# Redesigning a Two-Helix Binding Face Against a Barstar-Domain Protein

The target is a barstar (barnase inhibitor) domain-containing protein from Bacteroidota. The binder is a minibinder of 63 residues. Structures and outcomes alike were computed, the outcomes being judged from interfaces in predicted complexes; nothing was measured, and whether any design binds is unknown.

Target sequence: MEEVVNIYTDGWIEKIAKLSLSDHLVCSGKRSDLQWFGTKLIQRLGNYPDSEISPIYGRLAIDFDDLCYQLCHATPWGFDIGRNFNAIRDVIRGESTPKNKFFIIYDAQCLYSNEFKSFEKLFEIFLEVAKEKEKTGNNLKVILLLEDKEEISVRKLLRRKEKYRIETIKVIQKG

Starting design: MRSSIMMLFFSIVDLILQILDKNPKKRKFVRKLYERLIYLKKNGDIEGMESFEEELYNYLAKN

Backbone model:
Amino acid sequence: MEEVVNIYTDGWIEKIAKLSLSDHLVCSGKRSDLQWFGTKLIQRLGNYPDSEISPIYGRLAIDFDDLCYQLCHATPWGFDIGRNFNAIRDVIRGESTPKNKFFIIYDAQCLYSNEFKSFEKLFEIFLEVAKEKEKTGNNLKVILLLEDKEEISVRKLLRRKEKYRIETIKVIQKG
Amino acid sequence: MRSSIMMLFFSIVDLILQILDKNPKKRKFVRKLYERLIYLKKNGDIEGMESFEEELYNYLAKN
């Protein structure tokens, strides 16, 4: 059953911040609702202690070079990184080990549609790092913000890899 | 990240994405806008970010 989140209702951010799953959270809704939700999510998660938040804008990351650019500027130092998945893994793992690391990905379908292999490898890396961090009591959370029309295809793809546990939230604006 | 700087950052990203929506063929131009935003943010140039936001508002108003 899909959970519905009203973006004006208190308490939803604490639920997201304390998700027990180390894999993926999919938030679907209308584009404008997701833009507001994403902004509030980043703002509120940024206030949590020992937390690091990295937004990835899928509409600005449609190929591998764009993805690397988005990821290199997700680090505190802004290093330009090599265009390879080992460099991406290092960025996702991070230099420090914050208790909670959040990646918030807008429109992830853009990478999927344009560079399917890069999409697959990226999410394998997210899973790999999440499992590494779990062994030391740390969390990596990947939150996907997807319009309703894109959510089903992305979710089905992730679920076909039995490794991914996915929780889905429907984001609505009441009224 | 300070709350006011974070809100300014997201406001500018929203403007950049609106420009992309209206100019879907100008991906290199839009990428450069994002690069400029990142440069300003990393240097802590709040006044530069505010000026950039106004510049983007004016760009959208022309289109």
């Amino acid at each position: 059953m899909e959970e519905v989140v009203n973006i004006y209702t208190d308490g939803w951010i604490e639920k997201i911040a304390k998700l027990s799953l180390s894999d993926h959270l999919v938030c679907s809704g209308k584009r404008s609702d997701l833009q507001w939700f994403g902004t509030k999510l980043i703002q509120r998660l940024g206030n949590y202690p020992d937390s690091e938040i990295s937004p990835i804008y899928g509409r600005l990351a449609i190929d591998f070079d764009d993805l690397c650019y988005q990821l290199c500027h997700a680090t505190p130092w802004g290093f330009d990184i090599g265009r390879n998945f080992n460099a991406i893994r290092d960025v996702i793992r991070g230099e420090s080990t914050p208790k909670n690391k959040f990646f918030i990905i807008y429109d992830a379908q853009c990478l999927y549609s344009n560079e399917f292999k890069s999409f697959e490898k990226l999410f394998e890396i997210f899973l790999e790092v999440a499992k590494e961090k779990e062994k030391t009591g740390n969390n990596l959370k990947v939150i996907l913000l997807l319009e309703d029309k894109e959510e089903i295809s992305v979710r089905k793809l992730l679920r076909r890899k039995e490794k991914y546990r996915i929780e889905t939230i429907k984001v609505i604006q009441k009224g | 990240m300070r709350s006011s700087i974070m809100m300014l950052f997201f406001s500018i990203v929203d403007l950049i994405l609106q420009i992309l929506d209206k100019n879907p063929k100008k991906r290199k131009f839009v990428r450069k806008l994002y690069e400029r935003l990142i440069y300003l943010k990393k240097n802590g140039d709040i006044e530069g970010m505010e000026s950039f936001e106004e510049e983007l508002y004016n760009y959208l108003a022309k289109n």

The starting design laid two helices against the target. On helix 1, M6, M7 and F10 covered a patch around the target's T39, I42 and Q43, with S3 hydrogen-bonded to Q43. V13 met Y57, L17 and L20 lay against R59, and D21 formed salt bridges with the target's R31 and R59. On helix 2, R27 reached I62 and the backbone of R59, and R31 paired with the acidic D65 and D66. Y34 sat among Y57, L60, Y69 and Q70, E35 lay against Y69, I38 met H73, and K42 hydrogen-bonded to the backbone of G78. This design was the first template.

## 1. Positions 17, 20 and 34

Change: L to Y at position 17, L to A at position 20 and Y to R at position 34. Predicted effect on the binder's hold on the target: far looser. The template stayed as it was. The two leucines had packed on the target's R59, L17 also on L60, while Y34 filled a pocket lined by Y57, L60, Y69 and Q70. The new complex was not predicted confidently enough to read its contacts. Disturbing three packing residues at once may explain the drop, but the share of each is unknown.

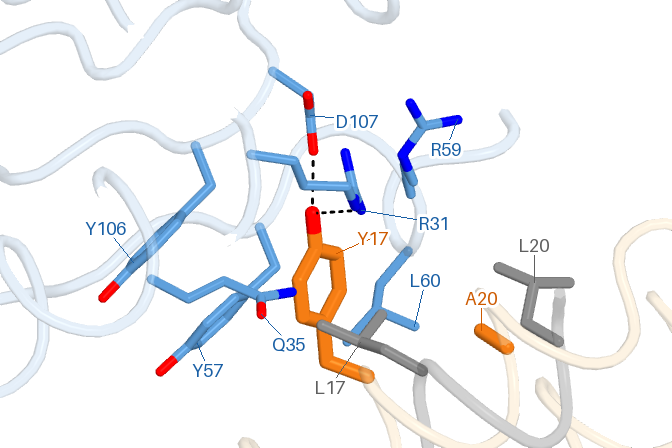
L to Y at position 17 and L to A at position 20, near the target's R59 and L60 (old side chains gray, new ones orange, target residues blue). The close-ups each come from a single predicted structure, whose polar contacts are dashed; the description keeps to bonds found in a majority of the models.

## 2. Position 34

The predicted effect of Y to L at position 34 on binding was negative, and the template was kept. Here the substitution stood alone, so the loss belongs to it. Y34 had packed on the target's Y57, L60, Y69 and Q70; the model gave no reliable placement for L34. Leucine is greasy but smaller, with neither ring nor hydroxyl, which may be why it was a poor replacement among these neighbors.

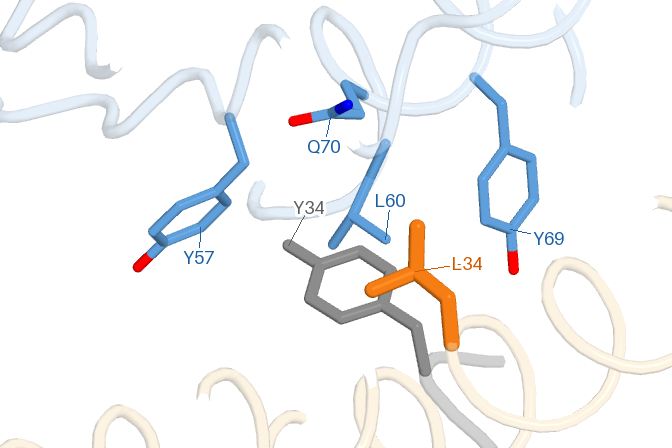
Y to L at position 34, beside the target's Y57, L60, Y69 and Q70.

## 3. Position 42

Against the target, the variant with K to Q at position 42 was predicted to perform about on par with the template, which remained in place. K42, near the end of the helix 2 contact surface, had hydrogen-bonded to the backbone of the target's G78. Q42 hydrogen-bonded to the side chain of H73 instead. One polar contact replaced another, which probably accounts for the even result.

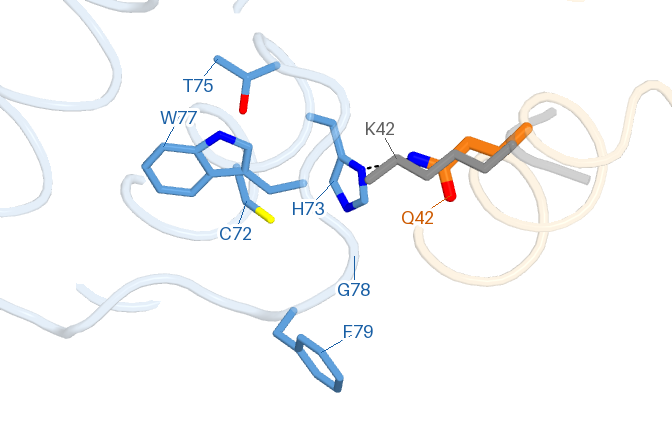
K to Q at position 42, near the target's H73 and G78.

## 4. Positions 6, 9 and 14

According to the structural model, M to V at position 6, F to Y at position 9 and D to E at position 14 together decreased binding to the target, so the template did not change. M6 had packed on the target's I42 and Q43, whereas V6 only grazed I42. F9 had made slight contact with Y57, and Y9 made none that lasted. Position 14 stayed at the margin, near Q35, with either acid. Valine's shorter side chain may have cost packing, though the three effects cannot be separated.

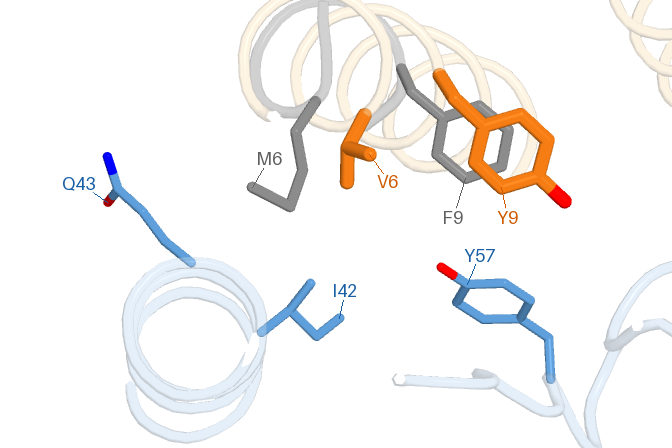
M to V at position 6 and F to Y at position 9, near the target's I42, Q43 and Y57.

## 5. Position 35

The predicted effect of E to R at position 35, judged against the template, was an improvement, and this variant became the new template. E35 had packed on the target's Y69. R35 kept that packing and added salt bridges to D65 and D66. The binder's R31 also shifted, gaining a salt bridge with the target's D63 and losing its packing on Y69. A positive charge plausibly suits this acidic stretch better than a negative one.

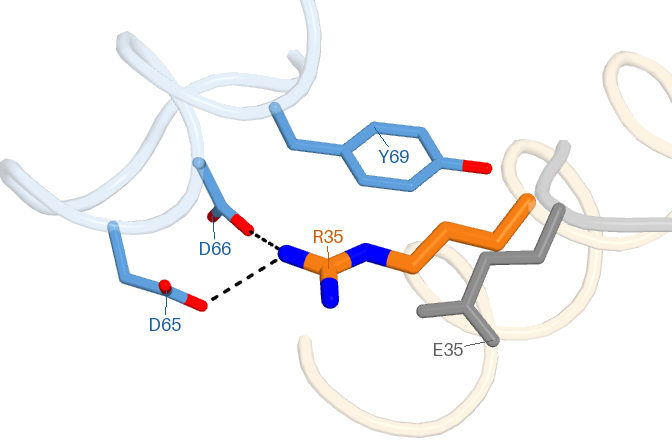
E to R at position 35, facing the target's D65, D66 and Y69.

## 6. Position 39

When Y to D was put into the binder at position 39, predicted affinity for the target held about level, and the template was retained. Y39 had no lasting contact with the target, and D39 came only lightly against Y69. With so little contact before or after, a small effect is unsurprising.

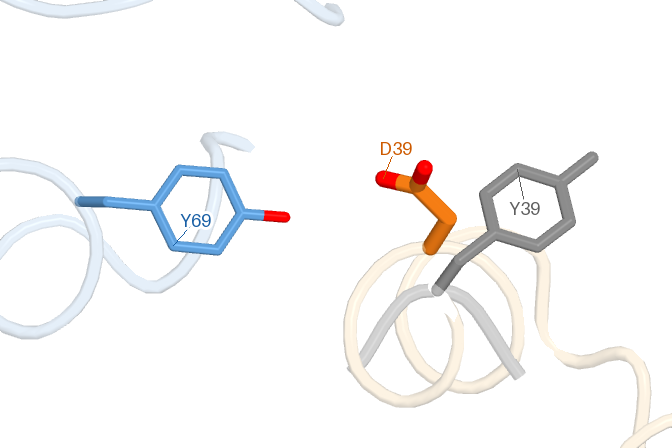
Y to D at position 39, near the target's Y69.

## 7. Positions 3, 10 and 31

Change: S to M at position 3, F to I at position 10 and R to K at position 31. Predicted effect on the binder's hold on the target: tighter. All three substitutions passed into the new template. M3 packed on the target's G46, where S3 had made only slight contact with Q43. I10 kept its packing on I42 but gave up T39. K31 kept the salt bridge with D66 and lost the one with D63. Elsewhere, M6 gained packing on P55 and Y34 a hydrogen bond to Q70. Added nonpolar contact from M3 may have helped, but no single substitution can be credited.

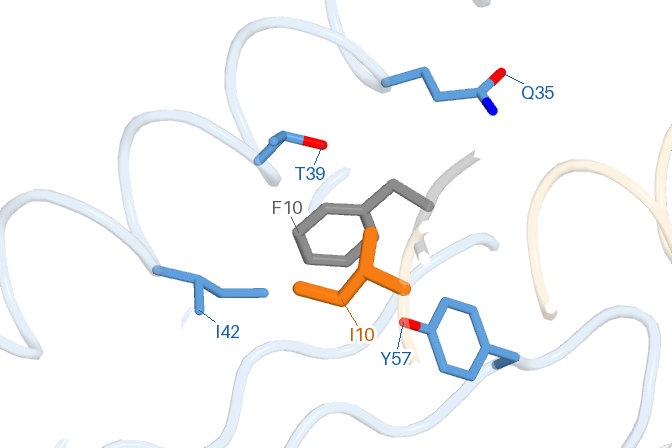
F to I at position 10, near the target's T39 and I42.

## 8. Positions 38 and 42

The predicted effect of I to K at position 38 and K to N at position 42 on binding was roughly neutral, and the template stood. I38 had packed on the target's Y69 and H73; K38 kept Y69 and hydrogen-bonded to the backbone of Q70. K42 had hydrogen-bonded to the backbone of C72 and T75 and packed on G78, while N42 hydrogen-bonded to H73. Losses and gains appear to have balanced.

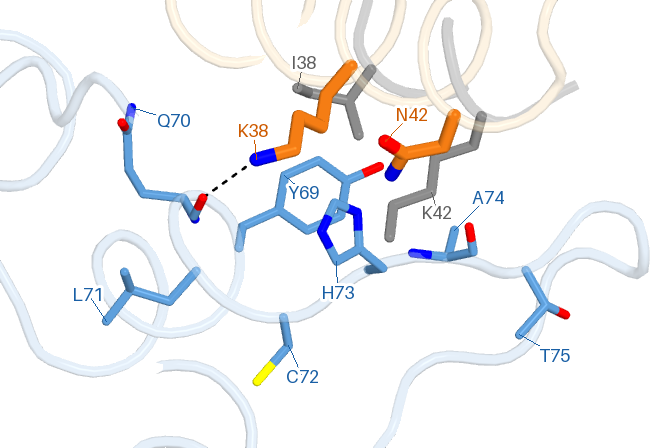
I to K at position 38 and K to N at position 42, around the target's Y69, Q70 and H73.

## 9. Positions 13, 31 and 42

Against the target, the variant with V to F at position 13, K to L at position 31 and K to I at position 42 was predicted to perform far worse than the template, which was kept. V13 had packed on the target's Y57, K31 had paired with D66, and K42 had bonded to the backbone of C72 and T75. No dependable contacts could be read for the replacements. Two positive charges vanished beside a partly acidic surface, a possible cause, though the larger F13 may also have contributed.

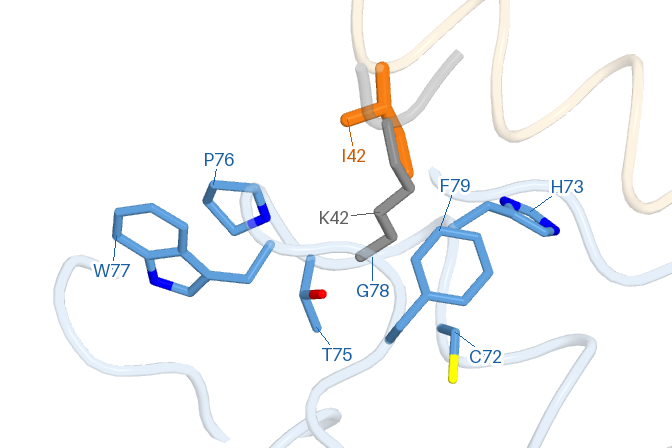
K to I at position 42, near the target's C72, H73, T75 and G78.

## 10. Positions 7, 21 and 27

According to the structural model, M to Y at position 7, D to Y at position 21 and R to E at position 27 together decreased binding to the target, leaving the template unchanged. Y7 kept packing on the target's Q43 but lost I42. Y21 packed on the target's R31 and R59 and hydrogen-bonded to D107, in place of D21's salt bridges to those arginines. E27 still packed on I62 but lost the hydrogen bond to the backbone of R59. Lost charge pairing is a plausible contributor, not an isolated one.

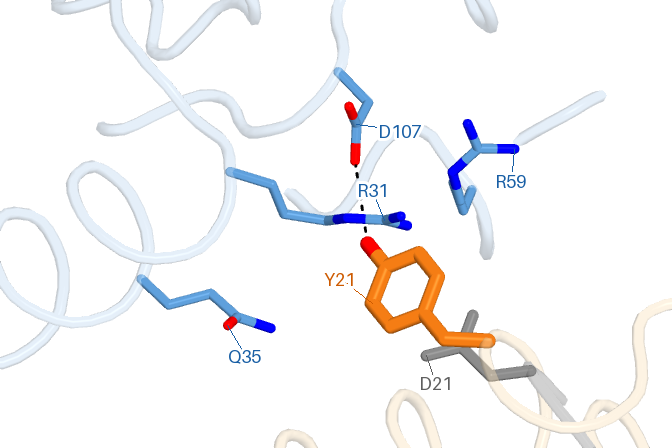
D to Y at position 21, near the target's R31, R59 and D107.

## 11. Positions 14 and 27

The predicted effect of D to L at position 14 and R to Y at position 27, judged against the template, was close to neutral, and the template carried on. D14 had hydrogen-bonded to the target's Q35, and L14 packed on it instead. Y27 kept R27's packing on I62 and exchanged the hydrogen bond to the backbone of R59 for one to D66. Tyrosine can both pack and hydrogen-bond, which may be why it served here.

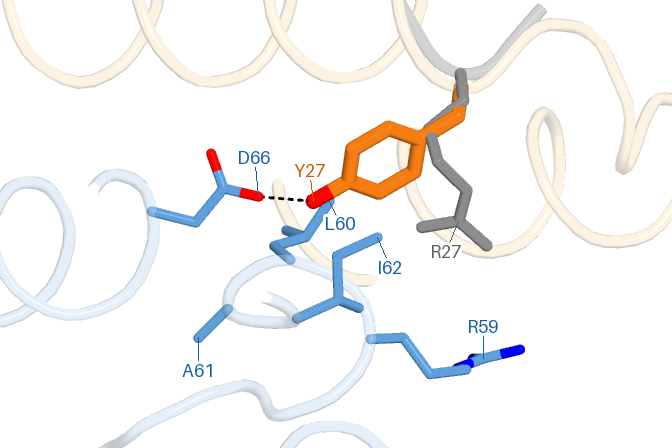
R to Y at position 27, near the target's R59, I62 and D66.

## 12. Positions 10, 20 and 27

When I to Q at position 10, L to K at position 20 and R to K at position 27 were put into the binder, predicted affinity for the target fell, and the template was retained. I10 had packed on the target's I42; Q10 hydrogen-bonded to Y57 and Y106 instead. K20 packed on R59, and K27 lost all steady contact, including R27's packing on I62. Placing a polar side chain at a nonpolar contact may have hurt, as may setting K20 beside a like-charged arginine.

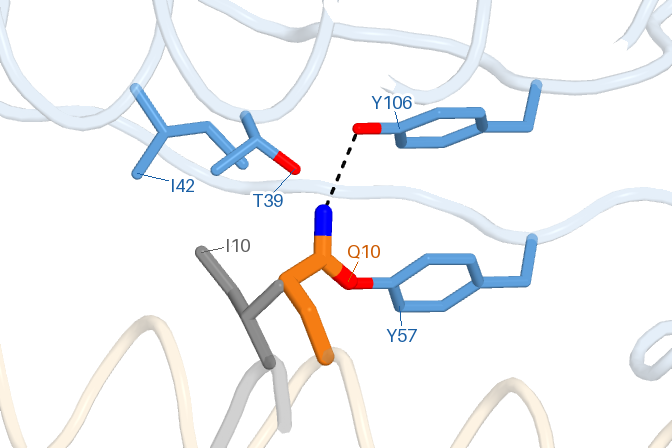
I to Q at position 10, near the target's I42, Y57 and Y106.

## 13. Position 21

Change: D to S at position 21. Predicted effect on the binder's hold on the target: neither clearly tighter nor looser. The template was not replaced. D21 had formed salt bridges with the target's R31 and R59, while S21 kept only a hydrogen bond to R59. M6 gained packing on I42, which may have offset the lost charge pairing.

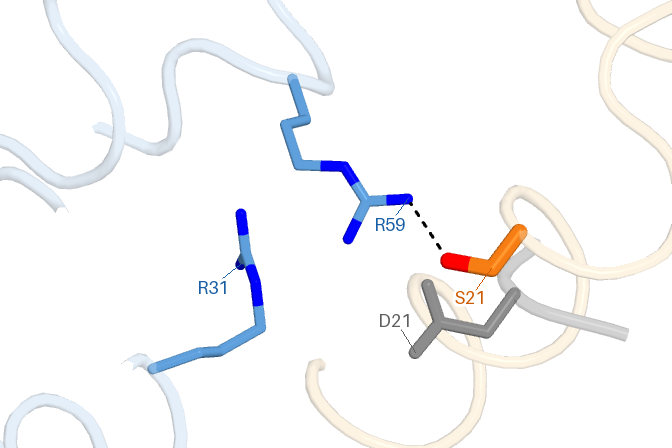
D to S at position 21, facing the target's R31 and R59.

## 14. Positions 20, 27 and 34

The predicted effect of L to K at position 20, R to K at position 27 and Y to F at position 34 on binding was strongly negative, so the template held its place. Y34 had packed on the target's L60, Y69 and Q70 and hydrogen-bonded to Q70. Phenylalanine keeps the ring but cannot make that hydrogen bond, one possible factor among three. The new contacts were too uncertain to settle the matter.

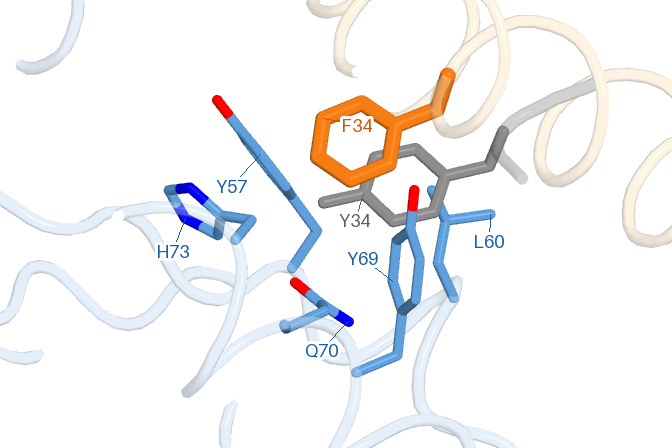
Y to F at position 34, near the target's L60, Y69 and Q70.

## 15. Position 9

Against the target, the variant with F to E at position 9 was predicted to perform about on par with the template, which continued unchanged. F9 had lightly touched the target's P55 and Y57; E9 packed on Y57 and hydrogen-bonded to it. Meanwhile R27 lost its hydrogen bond to the backbone of R59, and Y34 its bond to Q70. These losses may have offset the local gain.

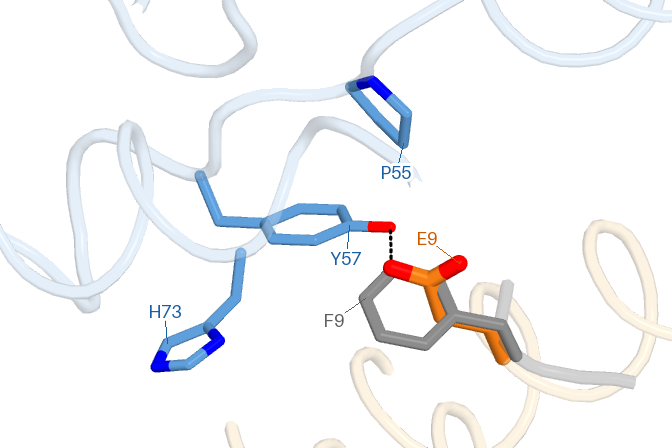
F to E at position 9, near the target's P55 and Y57.

## 16. Positions 31 and 38

According to the structural model, K to R at position 31 and I to L at position 38 together increased binding to the target, and both entered the new template. R31 formed salt bridges with the target's D63 and D66 and packed on I62, where K31 had paired with D66 alone. L38 kept packing on Y69 and H73 and added Q70. Y34 lost its packing on Y69 and its bond to Q70. The wider contacts at both positions may explain the gain, but it cannot be divided between them.

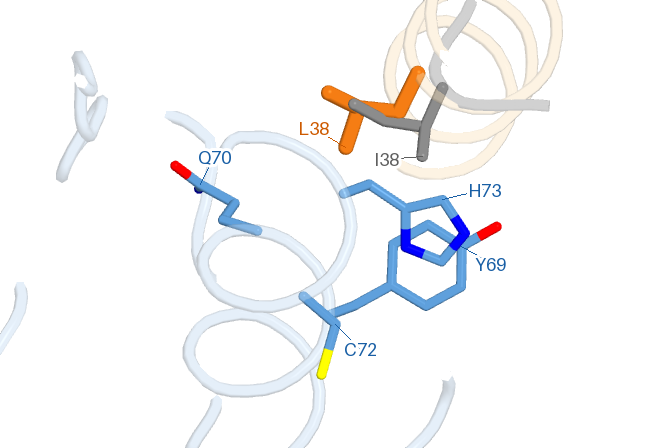
I to L at position 38, packed near the target's Y69, Q70 and H73.

## 17. Positions 21 and 35

The predicted effect of D to I at position 21 and R to A at position 35, judged against the template, was a large reduction, and the template stayed. I21 packed on the target's R31 but could form no salt bridge. A35 still touched Y69, without R35's salt bridges to D65 and D66. Charge pairing was lost on both helices at once, a likely reason for the fall.

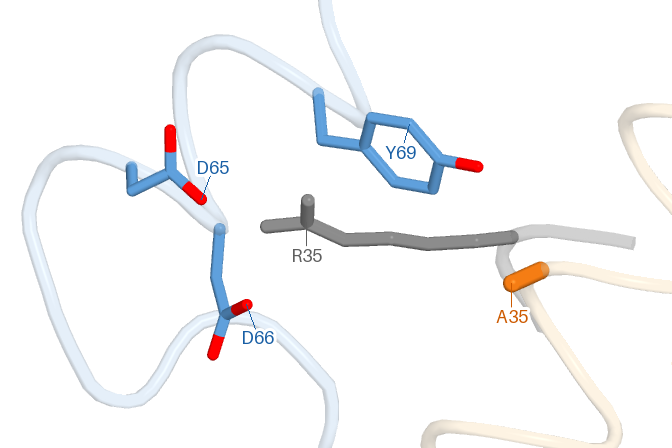
R to A at position 35, near the target's D65, D66 and Y69.

## 18. Position 39

When Y to D was put into the binder at position 39, now on a template carrying R31 and L38, predicted affinity for the target rose, and this variant became the template. Y39 had made no steady contact; D39 hydrogen-bonded to the target's Y69 and H73. I16 also gained packing on L60, and Y34 on Y57, while R31 lost its salt bridge with D63 but kept D66. The new hydrogen bonds may account for the gain. The same substitution had been neutral on an earlier template, so its value seems to depend on its surroundings.

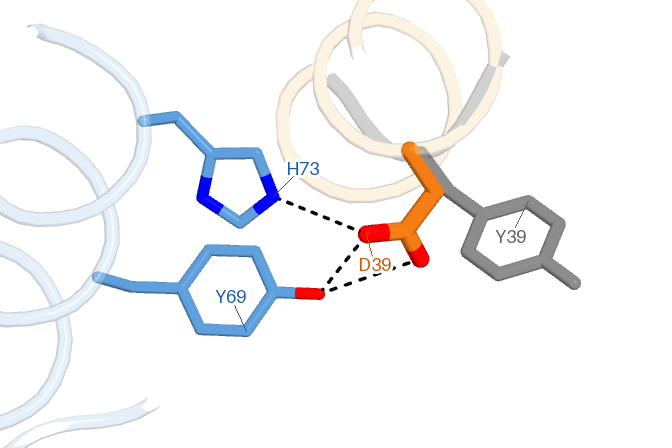
Y to D at position 39, near the target's Y69 and H73.

## The best design

This last variant was the overall best, predicted to bind far better than the starting design through a confidently modelled interface. It differs from the start by M3, I10, R35, L38 and D39; position 31 is arginine again.

Final design: MRMSIMMLFISIVDLILQILDKNPKKRKFVRKLYRRLLDLKKNGDIEGMESFEEELYNYLAKN

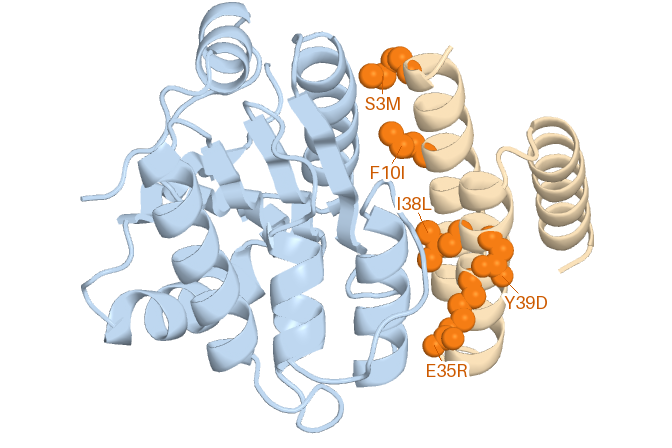
The whole final complex, with the target pale blue, the binder pale orange and the side chains that differ from the start shown as orange spheres.

## What this target wants from a binder

The predictions favor positive charge on helix 2 facing the target's D65 and D66. Arginine at position 35 has the clearest support, since it improved the design alone; arginine or lysine at position 31 fits the same pattern, but only from combined changes. Position 34 favors tyrosine: leucine was worse alone, and arginine and phenylalanine appeared only in combinations that fell badly. Leucine at position 38 and aspartate at position 39 belong to the best design, although lysine at 38 was tolerated alongside another change and aspartate helped in only one of two settings.

On helix 1, the predictions favor nonpolar side chains at positions 3, 6 and 10, near the target's G46 and I42, and at 13, 17 and 20, near Y57, L60 and R59. That evidence comes from grouped changes and is softer. Position 21 tolerated serine, so its salt bridges seem helpful rather than essential. Positions 9, 14, 27 and 42 accepted some replacements, provided that contact was kept: glutamine at 42 was neutral, whereas isoleucine there belonged to a failing group.

What the predictions advise against is removing charge that faces the acidic patch, shrinking or recharging position 34, and changing several packing residues at once.